Designing an antibody Fv against an AhpD family protein

The target is the alkylhydroperoxidase AhpD family core domain protein from Desulfitobacteriaceae.

Target sequence: MPNVELLSEDSVSPEVQEIFAQLKEKHGEIPAPFRAMAHHPKYLKLVLNKMETVMGSDVLDLPTKLAIAFAVSTLNKCDFCISMYAKQLHGVGFTEQQLIEILAVIDFVTAMNHFNNGMLVKPE

Starting Fv, numbered sequentially along each chain: VH: EVQLVESGGGLVQPGGSLRLSCAASGFTLSKNYMHWVRQAPGKGLEWVASIISSQGMTSYADSVKGRFTISADTSKNTAYLQMNSLRAEDTAVYYCARMKFFVDGFGIFRPTLAYWGQGTLVTVSS VL: DIQMTQSPSSLSASVGDRVTITCRASQSIEDYLAWYQQKPGKAPKLLIYSASRLQSGVPSRFSGSRSGTDFTLTISSLQPEDFATYYCQQNLNALKVTFGQGTKVEIK

In silico complex, binder last:
């Protein structure tokens, strides 16, 4: 059970109804996170603007953004996110070998982090 | 505004070579998936090649593999299709297209060829 | 490789008719399917992405659906501007896409 009600189109303010109508037109549905955020319309608008800015920018290419998202999801242990970003990495054209190398970098850096933390190694 | 302008089409003999250009404006070409799609007279659309040059990744249709090379020049914001060993069946209008990714609230990206140039005609005949 | 089998290759219809065009993928492509409209002498125009999502500015008479590996484009009430050729396209891998062979919709 989600901790808050996932609001529907008919239970939100007219302003949020318009936002939901645009999301439904663009995506065919209103994603559950936005239905939860709709309890706080100002925050919902902020998140939608952030998503457009971050995902609409081409300062970084999409494969780079997805590798970052996969690494963050792996470290945060979000099983759904890990599975979905792994699929997305395939979808942007990474080979099996490249997917393993992405994970190998995550593994190596994580191991170095554990070593430094365990030995209290600090920059001098 | 996104714009794609193809050039370099023309008449060429079988076995000849030709280089098509796709000049892009309104976005950074090297950070986007660029595609060449062709259409023979009276026929359907056929995907030819793709590139995302910032990642050094390319792909080719089997029908052109080994004969065509897709590339990009970041300084000119331009993609190219080098066509070698041309055959009569390569006669087509060649479109340059940019892929757009729609993202949902779960972070799932859905690609599509949303931006197209007007095409350039390549005729391969003796 | 993923093949898209589109049917019919052509059809004749009158203004106001309901038109249905289908594509079948040779393997699972989930919702990674787009529909395009092309008029003579013009570049293709995106109608539907993600199997069922309408592109901005596309009239609501267009709809898309999926059942397993079978995909359907429906025009609920055909208009004069809808006489064109329609293509499906799989895009499961952004570097390697495949078009169906197209369906020409002609005036009856």
């Amino acid at each position: 059970m989600p901790n808050v009600e996932l609001l529907s189109e008919d239970s939100v303010s007219p302003e949020v109804q318009e936002i939901f109508a645009q999301l439904k037109e663009k995506h065919g549905e209103i994603p559950a996170p936005f239905r939860a955020m709709a309890h706080h319309p100002k925050y919902l608008k902020l998140v939608l603007n952030k998503m457009e800015t971050v995902m609409g920018s081409d300062v970084l290419d999409l494969p780079t953004k997805l590798a970052i998202a996969f690494a963050v999801s792996t470290l945060n242990k979000c099983d759904f996110c890990i599975s979905m970003y792994a699929k997305q990495l395939h979808g942007v054209g990474f080979t099996e070998q490249q997917l393993i190398e992405i994970l190998a970098v995550i593994d190596f850096v994580t191991a170095m982090n554990h070593f430094n933390n365990g030995m209290l190694v600090k920059p001098e | 505004e996104v714009q794609l302008v193809e050039s370099g089409g023309g008449l060429v003999q079988p076995g000849g070579s030709l280089r098509l250009s796709c000049a892009a404006s309104g976005f950074t070409l090297s950070k986007n998936y660029m595609h060449w799609v062709r259409q023979a007279p009276g026929k359907g659309l056929e995907w030819v090649a793709s590139i995302i040059s910032s990642q050094g990744m390319t792909s080719y249709a089997d029908s052109v593999k080994g004969r065509f090379t897709i590339s990009a020049d970041t300084s000119k914001n331009t993609a190219y299709l080098q066509m070698n060993s041309l055959r009569a069946e390569d006669t087509a209008v060649y479109y340059c297209a940019r892929m757009k990714f729609f993202v949902d609230g779960f972070g799932i990206f859905r690609p599509t060829l949303a931006y197209w140039g007007q095409g350039t005609l390549v005729t391969v005949s003796s | 490789d993923i093949q898209m089998t589109q049917s019919p290759s052509s059809l004749s219809a009158s203004v106001g008719d309901r038109v249905t065009i289908t594509c079948r993928a040779s393997q699972s492509i989930e919702d990674y399917l787009a529909w395009y409209q092309q008029k003579p002498g013009k570049a293709p125009k995106l109608l539907i992405y993600s199997a069922s999502r309408l592109q901005s500015g596309v009239p609501s008479r267009f709809s898309g659906s999926r059942s397993g590996t079978d995909f359907t484009l429906t025009i609920s009430s055909l208009q004069p501007e809808d006489f064109a050729t329609y293509y499906c396209q799989q895009n499961l891998n952004a570097l390697k896409v495949t078009f169906g062979q197209g369906t020409k919709v002609e005036i009856k």

The structures here are computed rather than measured, so read every effect on binding as a prediction.

1. Heavy Y33K with heavy F109W is expected to reduce affinity sharply, leaving the starting design as the incumbent. Heavy Tyr33 rests against target Pro63 and Val92 and hydrogen-bonds to the Val92 backbone. Heavy Phe109 sits among target Met55, Leu62 and Leu66, with a backbone hydrogen bond to target Gln88. The mutant cannot be placed reliably on the target, so its contacts are unknown, and neither edit can be blamed separately.

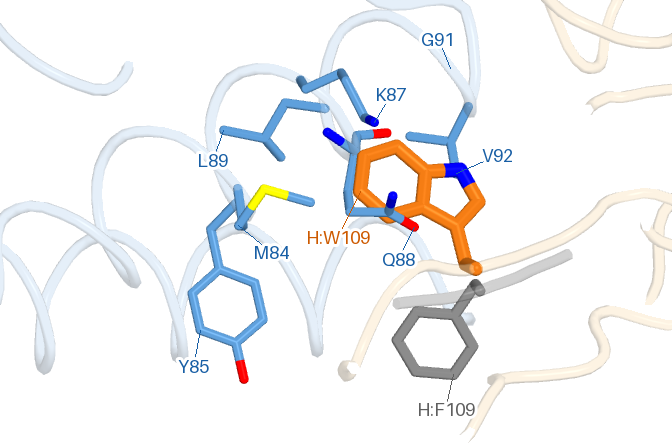
Heavy F109W, with the mutant laid onto the earlier pose near target Met84, Tyr85, Gln88 and Val92, shows the old side chain in gray, the new in orange and target residues in blue. In every panel, a dashed line is a polar contact in that particular model; the discussion ignores those that don't recur across predictions.

2. Heavy Y33N alone is also expected to reduce affinity greatly, and again no dependable pose emerges. Asparagine can form hydrogen bonds, but it is much shorter than tyrosine and has no ring. It probably cannot both cover target Pro63 and Val92 and reach the Val92 backbone.

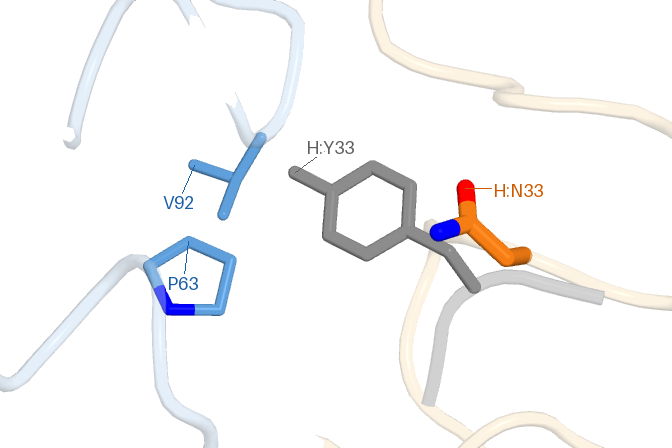
Heavy Y33N is shown beside target Pro63 and Val92.

3. Combining heavy S54E and light L54H is expected to reduce affinity. In the incumbent, heavy Ser54 hydrogen-bonds to target Asp61, while light Leu54 only grazes target Glu25. Glutamate would replace a small hydrogen-bond donor with a negative charge next to the aspartate. Repulsion is plausible, but with two edits and an uncertain pose it remains an inference.

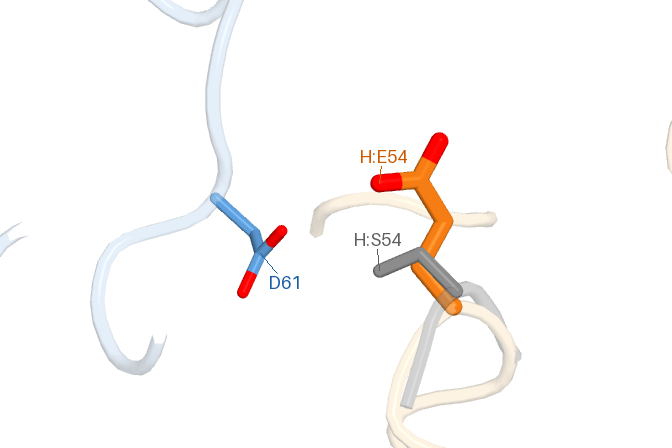
Heavy S54E appears with target Asp61.

4. With heavy F109E, affinity is expected to stay about the same, so the incumbent stands. The pose shifts, and heavy Glu109 forms a salt bridge with target Lys26 in place of the phenylalanine's hydrophobic contacts. Heavy Phe101, Val103 and Phe106 pick up target Val92, Gly56 and Ile19, respectively, while other contacts disappear, including that between heavy Ile108 and target Met84. The gains seem to offset the losses, which does not mean that the original hydrophobic patch accepts a charge.

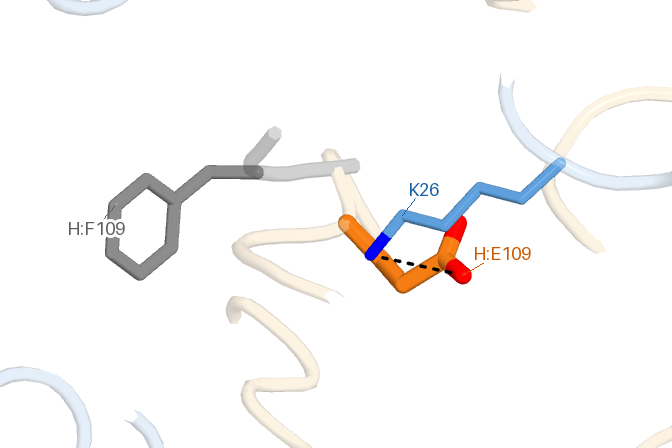
Heavy F109E is drawn with target Lys26, with the old binder laid onto the new pose.

5. The mutant carrying heavy F109L and light Y32E is expected to reduce affinity. Heavy Leu109 still touches target Leu62 and Leu66, but the contact with Met55 and the backbone bond to Gln88 are gone. Light Tyr32 lies against target Lys87, whereas the glutamate replacing it finds no lasting partner despite its complementary charge. Both edits remove an aromatic surface, and either could account for the decline.

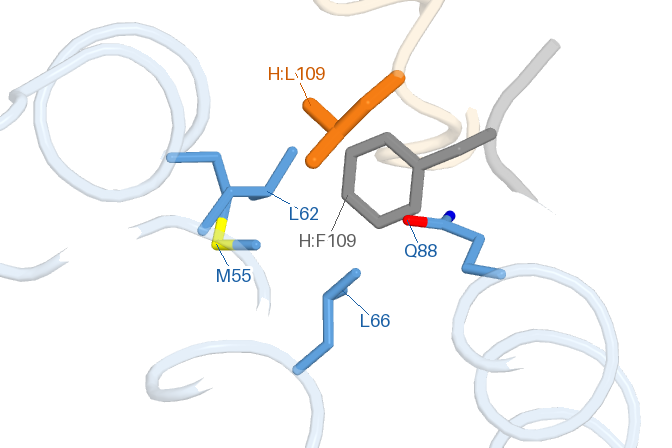
Heavy F109L is shown with target Met55, Leu62, Leu66 and Gln88.

6. Little change in affinity is expected from heavy I108L, and it is not kept. Isoleucine contacts target Met84 and Gln88, while leucine is modeled against target Lys26 and His27. Heavy Val103 gains a contact with target Glu52, but the backbone bonds to target His27 and Gln88 are lost, and light Arg53 ends up near the like-charged target Lys26. Even a conservative edit can rearrange the modeled contacts without a net benefit.

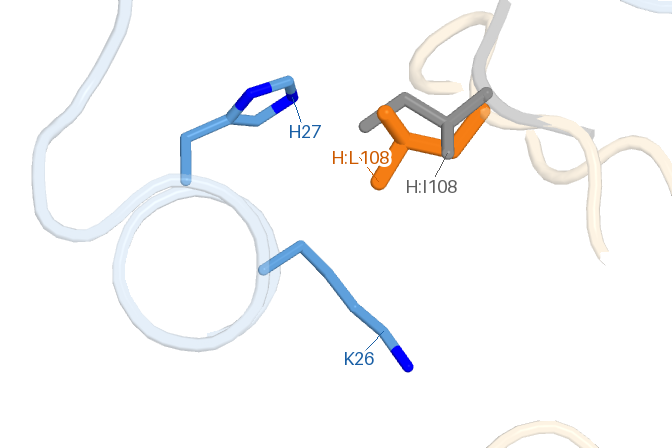
Heavy I108L appears by target Lys26 and His27, with the old binder laid onto the new pose.

7. Together, heavy Y33H and light Y32I are expected to reduce affinity severely. The edits replace one tyrosine against target Pro63 and Val92 and another against target Lys87, and no trustworthy pose results. Histidine is aromatic but smaller and more polar than tyrosine, so it may fill the first site poorly, although the light-chain edit could contribute too.

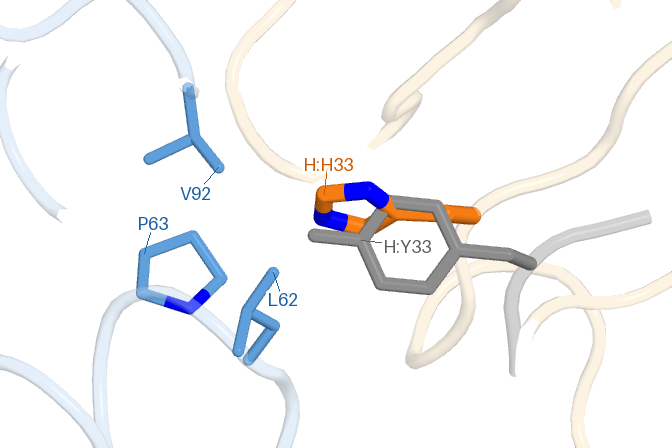
Heavy Y33H is drawn near target Leu62, Pro63 and Val92.

8. Heavy Q55R plus heavy I108L is expected to reduce affinity. Heavy Gln55 hydrogen-bonds to target Asp61 and Thr64 and leans on Pro63, but the mutant's placement is too uncertain to say what arginine does. Since I108L alone is roughly neutral, suspicion falls on Q55R or on the combination. Arginine may be too long to reproduce the amide's bonds, however attractive its charge looks beside an aspartate.

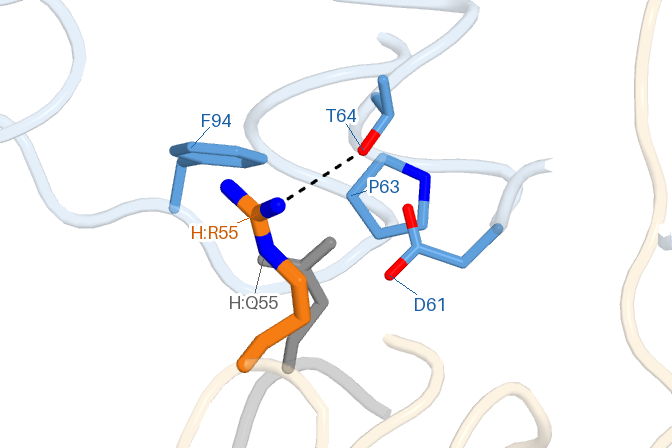
Heavy Q55R is shown with target Asp61, Pro63, Thr64 and Phe94.

9. On its own, heavy Y33S is expected to reduce affinity by a wide margin. The mutant has no well-defined pose. Serine keeps a hydroxyl but holds it close to the backbone, which suggests that target Pro63 and Val92 call for tyrosine's reach and broad ring as well.

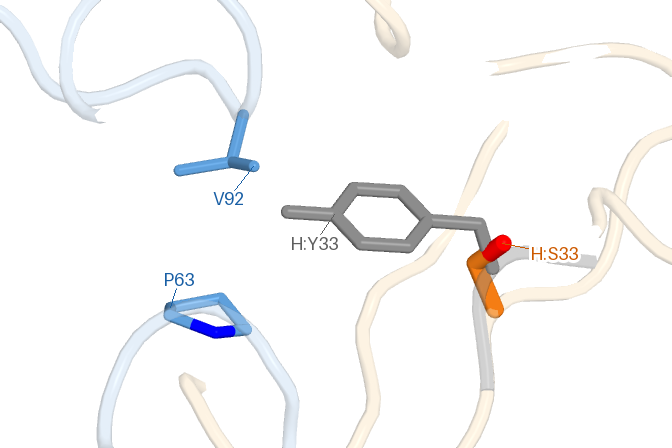
Heavy Y33S appears near target Pro63 and Val92, with the mutant laid onto the earlier pose.

10. Heavy T28Y is expected to leave affinity essentially unchanged, so the starting design remains the incumbent. Heavy Thr28 makes a backbone hydrogen bond to target Asp58, whereas tyrosine only brushes that residue. The bond apparently matters little, and the larger ring finds no useful surface.

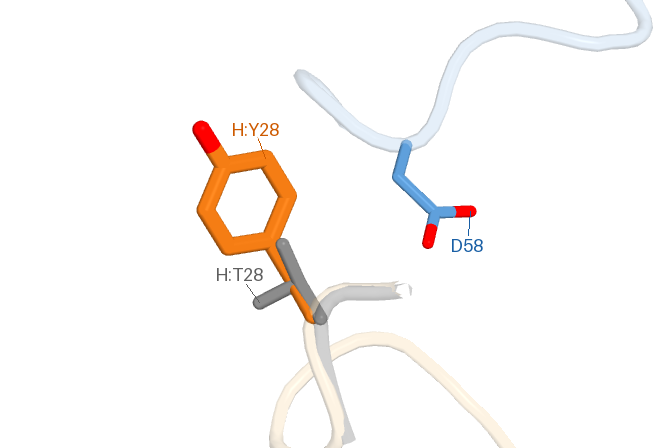
Heavy T28Y is drawn beside target Asp58.

11. Heavy G105L is expected to enhance affinity, and this mutant becomes the incumbent. Heavy Gly105, in CDR-H3, has no side chain and makes only glancing contact with target Pro31 and Phe34. Leucine settles against both and also reaches target Leu23 and His27. Covering this largely nonpolar patch probably outweighs the lost contact between light Arg53 and target Gly28.

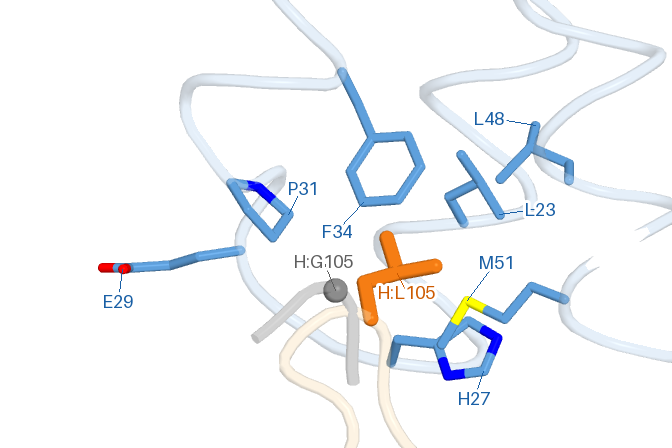
Heavy G105L is shown among target residues including Leu23, His27, Pro31 and Phe34.

12. Relative to the new incumbent, heavy S54T with heavy L105T is expected to reduce affinity sharply. Heavy Thr54 preserves the hydrogen bond to target Asp61. Heavy Thr105, however, keeps none of leucine's steady contacts, and light Arg53 loses its bond to the target His27 backbone. The shorter, more polar residue at heavy 105 is the likelier cause, though the edits are not tested apart.

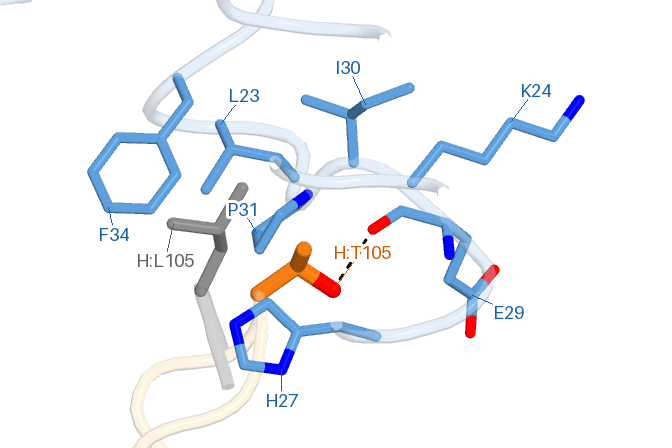
Heavy L105T appears with target residues including Leu23, His27, Pro31 and Phe34.

13. Pairing heavy F106G with heavy T112A is expected to reduce affinity, so the G105L mutant stays the incumbent. Heavy Phe106 lies against target Pro31, while glycine merely skims several nearby residues. Heavy Leu105 also loses target His27 and Pro31, and new contacts, such as its own with target Gln22, apparently fail to compensate. Heavy 112 has no steady target contact as either residue. Removing the ring and adding glycine's flexibility may unsettle the loop, though an indirect effect of T112A is possible.

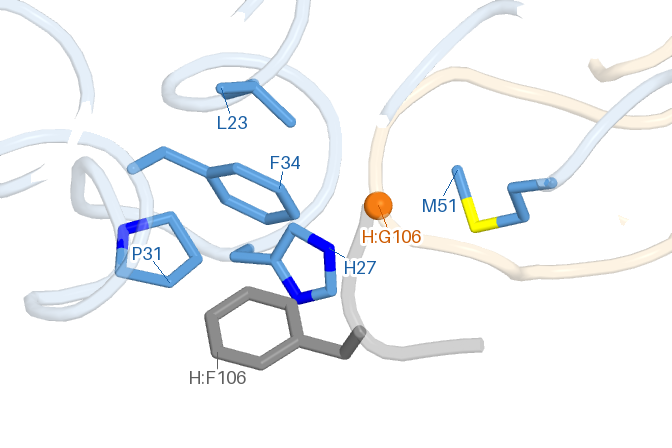
Heavy F106G is drawn with target Leu23, His27, Pro31, Phe34 and Met51.

14. Heavy V103L with heavy T112A is expected to enhance affinity, and both edits are carried forward. Heavy Val103 makes a backbone hydrogen bond to target His27, whereas leucine instead nestles against target Met51 and Met55. Its longer nonpolar side chain plausibly suits those flexible methionines. Heavy Ala112, like the threonine before it, has no steady target contact. The contacts therefore point to V103L, but no mutant isolates it.

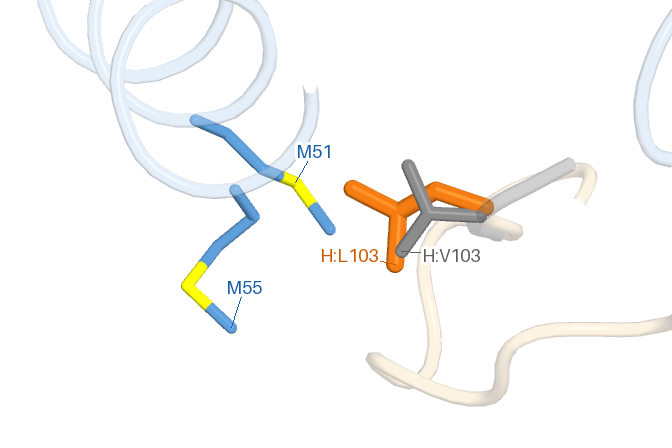
Heavy V103L is shown beside target Met51 and Met55.

The best design overall carries heavy V103L, G105L and T112A, all in CDR-H3. Together they are expected to enhance affinity greatly over the start, although the interface is modeled with only moderate confidence.

Final Fv: VH: EVQLVESGGGLVQPGGSLRLSCAASGFTLSKNYMHWVRQAPGKGLEWVASIISSQGMTSYADSVKGRFTISADTSKNTAYLQMNSLRAEDTAVYYCARMKFFLDLFGIFRPALAYWGQGTLVTVSS VL: DIQMTQSPSSLSASVGDRVTITCRASQSIEDYLAWYQQKPGKAPKLLIYSASRLQSGVPSRFSGSRSGTDFTLTISSLQPEDFATYYCQQNLNALKVTFGQGTKVEIK

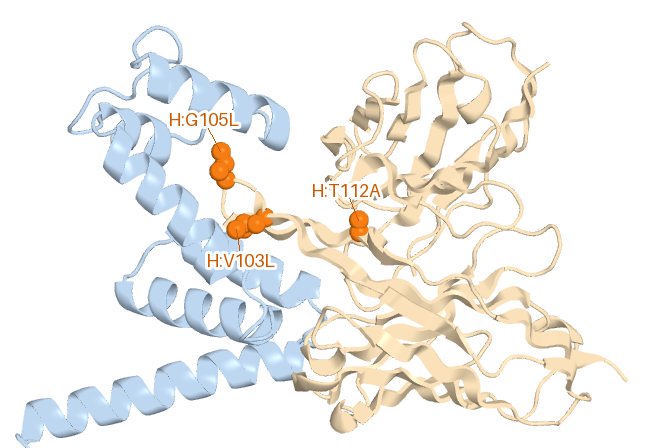
The whole final complex shows the target in pale blue and the binder in pale orange, with the side chains changed by heavy V103L, G105L and T112A as orange spheres.

For this target, the predictions favor a CDR-H3 with substantial nonpolar side chains: leucine at heavy 105 against target Leu23, His27, Pro31 and Phe34, and probably leucine at heavy 103 against target Met51 and Met55. Heavy Phe106 covers target Pro31, heavy Ile108 meets target Met84 and Gln88, and heavy Phe109 sits on target Met55, Leu62 and Leu66. The last two positions each tolerate a replacement, but with rearranged contacts and no gain.

Outside that loop, the models favor tyrosine at heavy 33 for target Pro63 and Val92, plus a small hydroxyl residue at heavy 54 and glutamine at heavy 55 for target Asp61. Light Glu30 adds a salt bridge to target Lys87, though no edit tests it. The predictions argue most clearly against replacing heavy Tyr33. On the weaker evidence of paired edits, they also disfavor an acid at heavy 54, arginine at heavy 55, a short polar residue at heavy 105 and glycine at heavy 106.